Student: Which surface of the target, D-tyrosyl-tRNA(Tyr) deacylase from Bifidobacterium, does this 82-residue minibinder cover?

Target: MRVLMQRVREAAVSVLNELNGIDPTFEQRYMGPGLVLTVEAEPGDDEREAGRMAHRILTMRCFDGPNGRLSASIQDIDGEIMSIPQPLTGVERPATGRPRLTSRDTDADHALIMWIRLNEALRSGGIPVYEGRYGAHMQIGMVADGPMHLTLASDRRAQ

Starting binder: MSLKPMLEIVHKEAQKFLEKYKDKDYAEEKVELNVVVDGEPYIVTLIFHKKPDYLVVEAVDTKPDGTKKAINFIFNLFPKHN

In silico complex, binder last:
């Protein structure tokens, strides 16, 4: 699992329709100070990986606190999370040069489940999590805090 | 200015920009607006950066006292087709 983590003072997400207008069936999500996550599931991800990634995000000291710079976690500041699923139409180029449709049921179902598992694990840490919409095109607004951004990647066992 | 009214302003201007450049994969444009939100006047500066699959908007509001707030917007766009 790979997660782009962006520190923000506030953020919002809306869903776009096919004409790139606002989809009124999706209530805009708004958050205050915290993190915007862009979440990319990987084929080998499981619930244990989602739990480990959530723990890393919840405990990372990426906020300023009473004890100095980068001394506080999102839990220490009572921050919020906006969780954005990676689009299925990523920029991955075919290695073979032949167009190959990824099995939607295999990749899409697994990616959705892993994103849900990550969000559940984050919420178990007492943090509000505002979700984008899986498979949607979105408008995302962010007021950067810093800026500060970090990419987190899962460690895979060779065995 | 709070984020919600800025989102509305940016979305409206983005729709105008996207219609104007609907036949181009790449475009840039700067727009400046005078707006009143909740009784407060703002100068809003928007810089649009169109790419094939997304739009980046750099937004700055300016209060009468010169205070500025910078906000970045990303639109993950539907591809043009039909």
């Amino acid at each position: 699992m790979r997660v782009l983590m962006q520190r923000v003072r506030e953020a919002a997400v809306s869903v776009l329709n096919e004409l790139n207008g606002i989809d009124p069936t999706f209530e805009q999500r708004y958050m205050g100070p915290g993190l915007v996550l862009t979440v990319e599931a990987e084929p080998g991800d499981d619930e244990r990986e989602a739990g480990r990634m959530a723990h890393r995000i919840l405990t990372m000291r990426c906020f300023d606190g009473p004890n100095g710079r980068l001394s506080a976690s999102i839990q220490d500041i009572d921050g919020e999370i906006m969780s954005i699923p990676q689009p299925l139409t990523g920029v991955e180029r075919p290695a073979t040069g032949r167009p190959r449709l990824t099995s939607r049921d295999t990749d899409a179902d697994h990616a959705l489940i892993m994103w849900i598992r990550l969000n559940e694990a984050l919420r178990s840490g007492g943090i509000p999590v505002y979700e984008g919409r899986y498979g949607a095109h979105m408008q995302i607004g962010m007021v950067a805090d810093g800026p500060m951004h970090l990419t987190l990647a899962s460690d895979r066992r060779a065995q | 200015m709070s984020l919600k009214p800025m989102l509305e302003i940016v979305h409206k201007e983005a729709q105008k920009f996207l219609e104007k450049y609907k036949d181009k994969d790449y475009a840039e444009e700067k727009v400046e607006l005078n707006v009143v939100v909740d009784g407060e006047p703002y100068i809003v500066t928007l810089i649009f950066h169109k790419k094939p699959d997304y739009l980046v908007v750099e937004a700055v509001d300016t209060k009468p006292d010169g205070t500025k707030k910078a906000i970045n917007f990303i639109f993950n766009l539907f591809p043009k087709h039909n």

Tutor: It covers a set of strands and their neighbouring loops. Binder strand 4 pairs, backbone to backbone, with the target strand running from Met138 to Val143. Binder helix 1 lies across the target's Glu10 to Ala12 and reaches the loop around Asn20. These structures and the effects of every edit are computed rather than measured.

Student: H11W changes a helix 1 histidine touching the target's Gly21 and Ile22. K69N changes a strand 4 lysine that forms a salt bridge with target Glu10 and touches Val143. Does this double mutant gain or lose affinity?

Tutor: It is predicted to lose a great deal, so the start remains the current lead. No reliable binding arrangement emerges. Crowding by tryptophan or loss of the charge pair could be responsible, but this mutant cannot separate them.

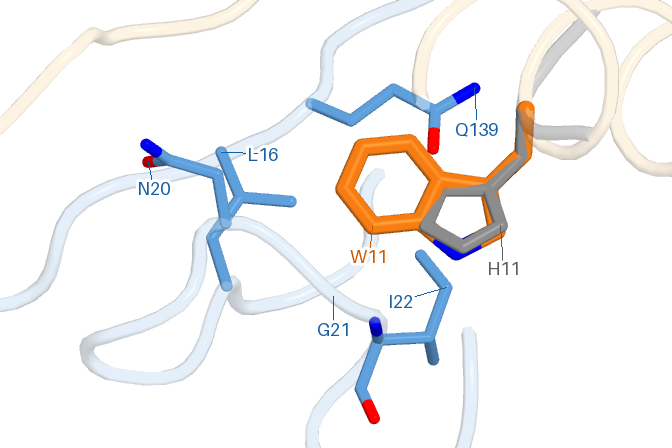
H11W laid onto the earlier pose, with the old side chain gray, the new one orange, and target residues including Gly21 and Ile22 blue. Each close-up shows one of several predicted models, with close polar atoms joined by dashes; the text goes by what most predictions agree on, which may be fewer bonds.

Student: Binder Gln15, in helix 1, hydrogen-bonds to the backbone of target Asn20. Does Q15I give the target a stronger partner?

Tutor: No, a much weaker one is predicted, with no clear placement. Isoleucine's side chain cannot form that hydrogen bond, which may help hold the helix against the loop.

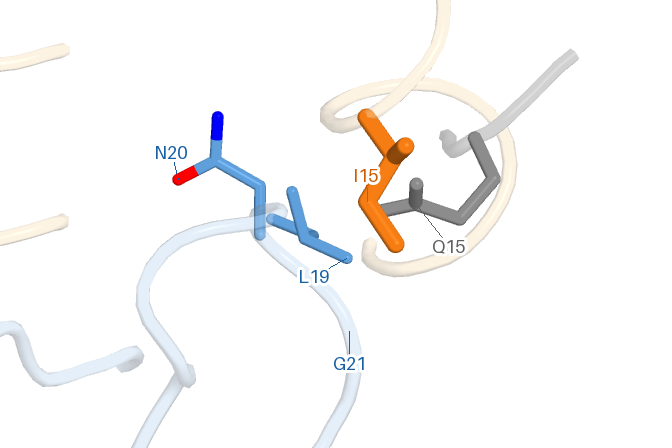
Q15I beside target Leu19, Asn20 and Gly21.

Student: Leu7, in the same helix, rests against target Ala12. True or false: L7P would favor binding.

Tutor: False; it is expected to disfavor binding strongly, and its contacts are uncertain. Proline lacks the backbone NH that a helix uses for hydrogen bonding, so it probably distorts this one.

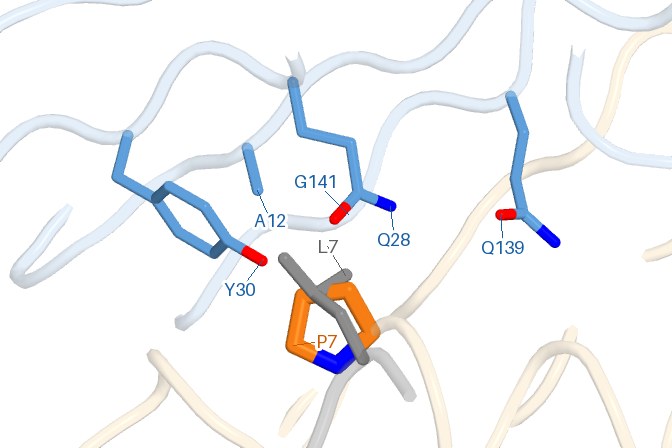
L7P near target Ala12, Gln139 and Gly141.

Student: Binder Leu3, in helix 1, touches the target's Glu10, Ala11, Ala12 and Tyr30, while Ile74 in strand 4 pairs with the backbone of target Ile140. How would you characterise L3I with I74K?

Tutor: Severely impaired binding is predicted, without a dependable pose. Lysine adds charge and favors strands less than isoleucine does, which might upset the pairing, but neither edit is tested alone.

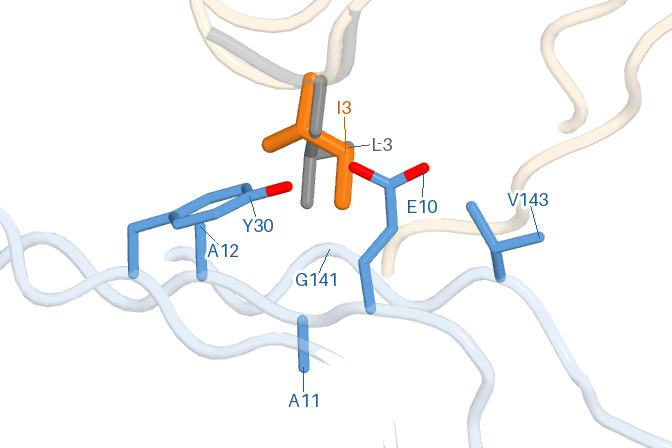
L3I laid onto the earlier pose, near target Glu10, Ala11, Ala12 and Tyr30.

Student: Back to binder Leu7, over target Ala12. Is binding up, down or flat after L7D?

Tutor: Down, in the prediction, and the binder's position is unsettled. Aspartate likely puts charge where a nonpolar contact belongs, and it is also a poorer helix former.

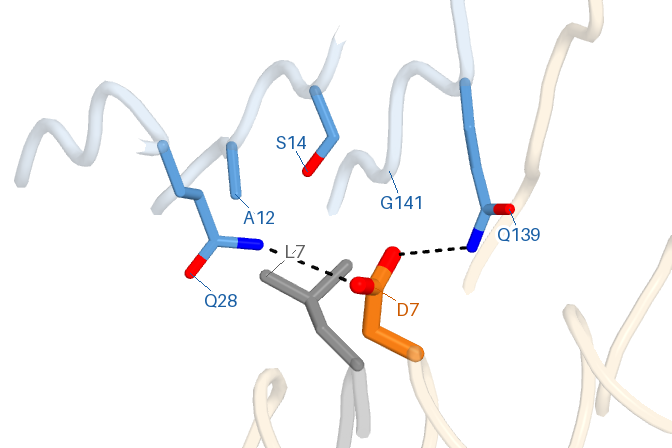
L7D near target Ala12, Ser14 and Gly141.

Student: Ile71, on binder strand 4, touches target Val143. Is the binder worse after I71Y?

Tutor: No, it is predicted to bind far better, and this mutant becomes the current lead. Tyr71 still meets Val143, and binder Leu3 now also reaches target Gly141. The broad ring may cover the valine more fully, though the contacts hardly explain so large a gain.

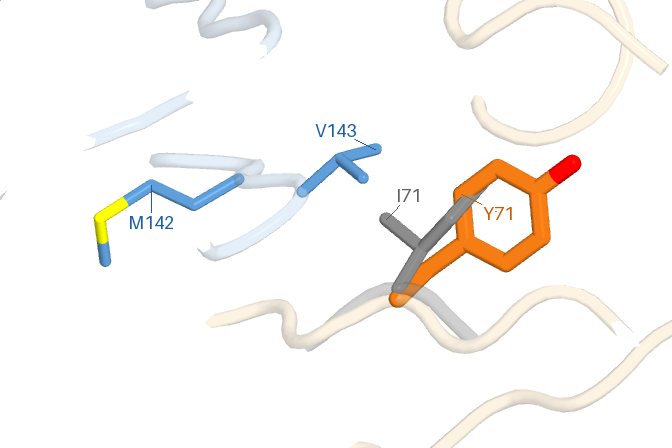
I71Y beside target Met142 and Val143.

Student: In the current lead, His11 touches the target's Ile22 and Gln139. Does H11Y gain or lose affinity?

Tutor: Its predicted affinity falls sharply, leaving no trustworthy pose. Both mutants with a larger ring here fare badly, suggesting limited room, although the tryptophan comes with a second edit.

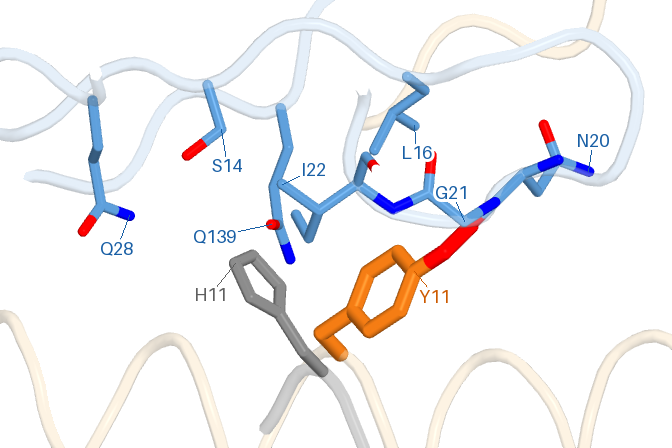
H11Y near target Asn20, Gly21, Ile22 and Gln139.

Student: Binder Ile74 makes that backbone hydrogen bond with target Ile140. Does I74V make a stronger partner?

Tutor: No, a weaker one, as modelled. Val74 keeps the bond, but binder Gln15 loses its link to target Asn20. Valine suits strands well, so the smaller side chain may instead alter how the binder sits.

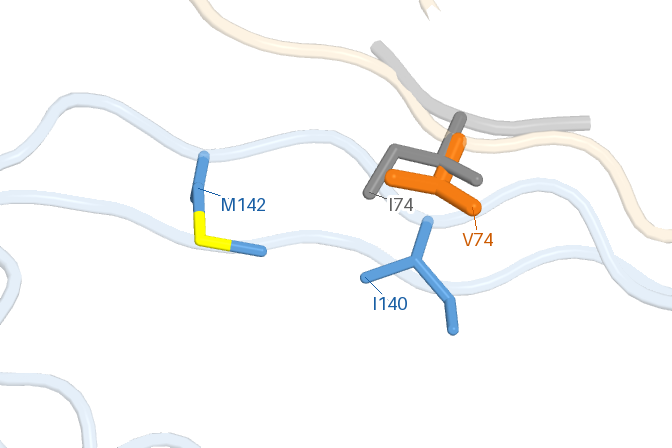
I74V beside target Ile140 and Met142.

Student: Binder Phe73, in strand 4, lies on target Gly141. Leu77, in the following loop, touches target Asn20 and hydrogen-bonds through its backbone to His137. True or false: F73D with L77M would favor binding.

Tutor: False; predicted binding is far worse, and the binder shifts. Asp73 hydrogen-bonds to target Gln6 and touches Met142, while Met77 meets target Pro87 and Ile140 and pairs with the Met138 backbone. Target Ile140 now pairs with binder Phe75 instead of Ile74, and binder Asn72 loses its bond to Met142. The strand seems to slip out of register, though either edit could be the cause.

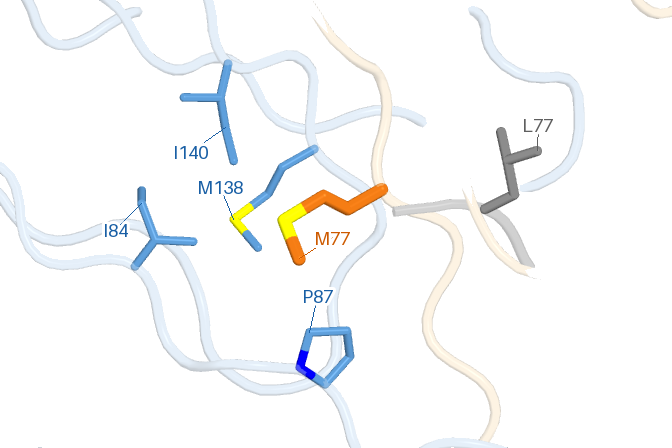
L77M, with the old binder laid onto the new pose, near target Pro87, Met138 and Ile140.

Student: Phe75, on binder strand 4, contacts the target's Leu16 and Gln139. What is the binding outcome of F75I?

Tutor: Improved binding is predicted, so F75I joins I71Y in the current lead. Ile75 touches only Gln139, and binder Asn76 loses a backbone hydrogen bond to target His137. Those losses do not explain the gain; perhaps a beta-branched side chain, which forks close to the backbone, steadies the strand.

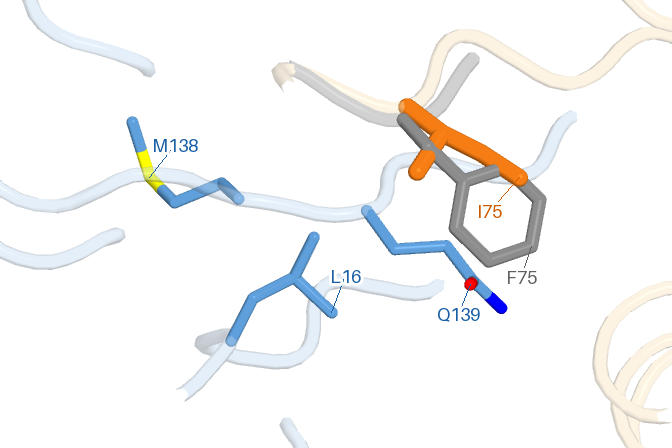
F75I near target Leu16, Met138 and Gln139.

Student: Binder Leu3 now touches target Glu10 to Ala12, Tyr30 and Gly141, with a backbone hydrogen bond to Glu10. Binder Phe73 also lies on Gly141. Up, down or flat after L3I with F73V?

Tutor: Up, by prediction, and both edits enter the current lead. Ile3 trades target Tyr30 for Met142, and Val73 touches target Gln139 as well as Gly141. Binder Leu7 also reaches Gly141, and His11 hydrogen-bonds to the target's Asn20 backbone. Removing the ring may let the helix settle closer, but the credit belongs to the pair.

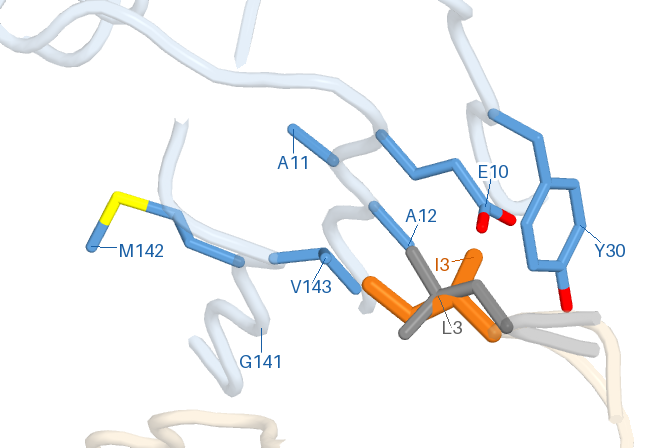
L3I near target Glu10, Ala12, Tyr30, Gly141 and Met142.

Student: Binder Lys4, in helix 1, touches target Tyr30, and Tyr54, in strand 3, touches target Thr89. Does K4W with Y54L gain or lose affinity?

Tutor: Neither; computed affinity is about the same, and the current lead stays. Trp4 spreads over the target's Ala12, Gln28, Arg29 and Tyr30, while Leu54 makes no lasting contact. The binder shifts, exchanging other contacts and losing the bond from Ile3 to target Glu10, so gains and losses may cancel.

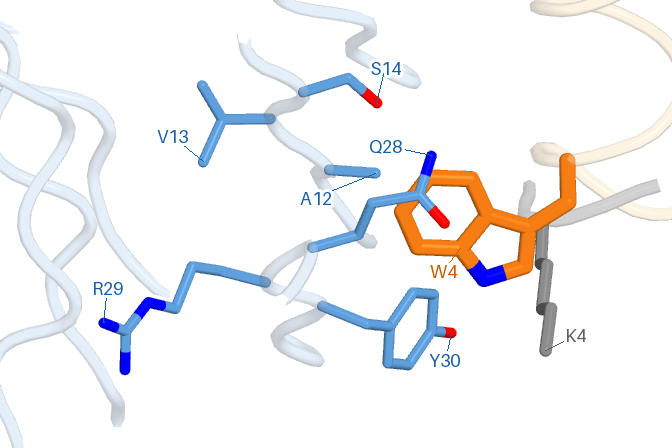
K4W near target Ala12, Gln28, Arg29 and Tyr30.

Student: K4F replaces that same lysine on target Tyr30. F78N replaces a binder loop residue touching the target's Leu16, Asn17, Glu18 and His137, with a backbone hydrogen bond to Asn20. Together, do they make a stronger partner?

Tutor: No, a roughly equivalent one is predicted, and neither edit is kept. Phe4 meets target Ala12, Gln28 and Tyr30, while Asn78 only grazes His137. The new ring may offset the lost one, or Phe78 may matter less than its contacts suggest.

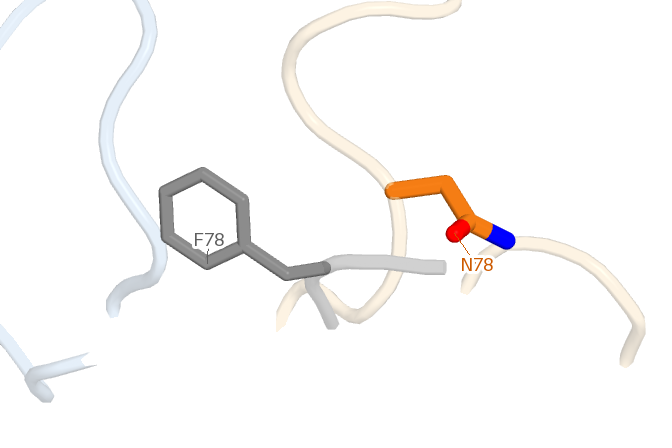
F78N, with the old binder laid onto the new pose and no target residue near enough to draw.

Student: On binder strand 4, Val73 touches target Gln139 and Gly141, and Ile75 touches Gln139. True or false: V73F with I75Q would favor binding.

Tutor: False; it is expected to disfavor binding. Phe73 touches only Gly141, while Gln75 meets target Leu16 and hydrogen-bonds to Gln139. Binder Leu7 loses Gly141, and Leu77 and Phe78 lose their backbone bonds to the target. Giving up both beta-branched residues plausibly costs more than the new hydrogen bond returns.

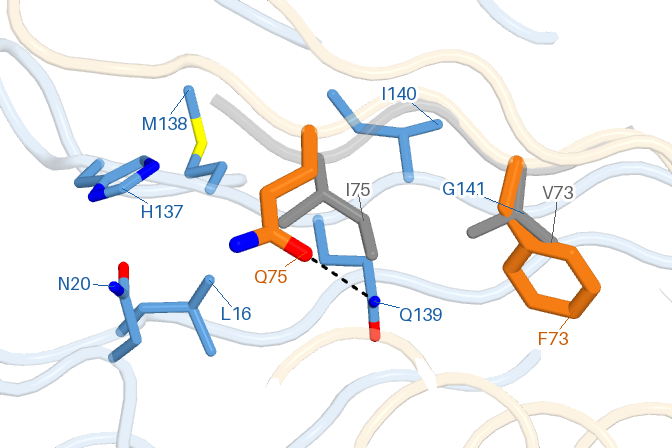
V73F and I75Q near target Leu16, Gln139 and Gly141.

Student: His81, in a binder loop, has no consistent contact with the target. Is the binder worse after H81Q?

Tutor: No, predicted binding is about the same, and the current lead stands. Gln81 makes no lasting contact either, which probably explains why.

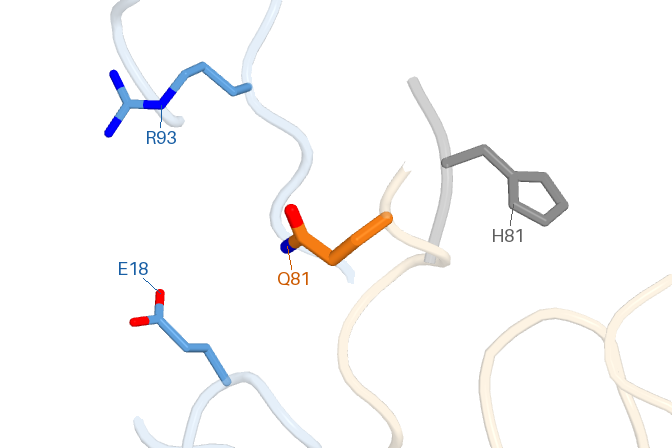
H81Q with target Glu18 and Arg93.

Student: Which design is best overall, and what does this target want?

Tutor: The best carries L3I, I71Y, F73V and F75I, and is predicted to bind far better than the start, with a confidently modelled interface.

Its sequence: MSIKPMLEIVHKEAQKFLEKYKDKDYAEEKVELNVVVDGEPYIVTLIFHKKPDYLVVEAVDTKPDGTKKAYNVIINLFPKHN

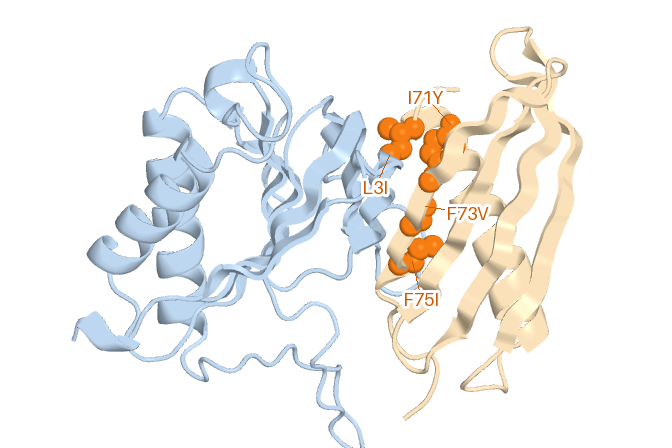
The whole final complex, with the target pale blue, the binder pale orange, and side chains that differ from the start as orange spheres.

The predictions favor a binder strand held in register, with Asn72, Ile74 and Asn76 paired to the target's Met142, Ile140 and Met138. Along that strand they favor tyrosine at 71 over target Val143, isoleucine rather than valine at 74, and compact, beta-branched nonpolar residues at 73 and 75, with valine at 73 supported only alongside isoleucine at 3.

On helix 1 they favor nonpolar Leu7 over target Ala12, and polar His11 and Gln15 bonding to the target's Asn20 backbone. Binder Lys69 opposite target Glu10 seems worth keeping, though it is never changed alone. Binder positions 4, 54, 78 and 81 tolerate the mutants tried without a clear gain. The predictions argue against proline or aspartate at 7, larger rings at 11, isoleucine at 15 and, less certainly, charged side chains at 73 or 74.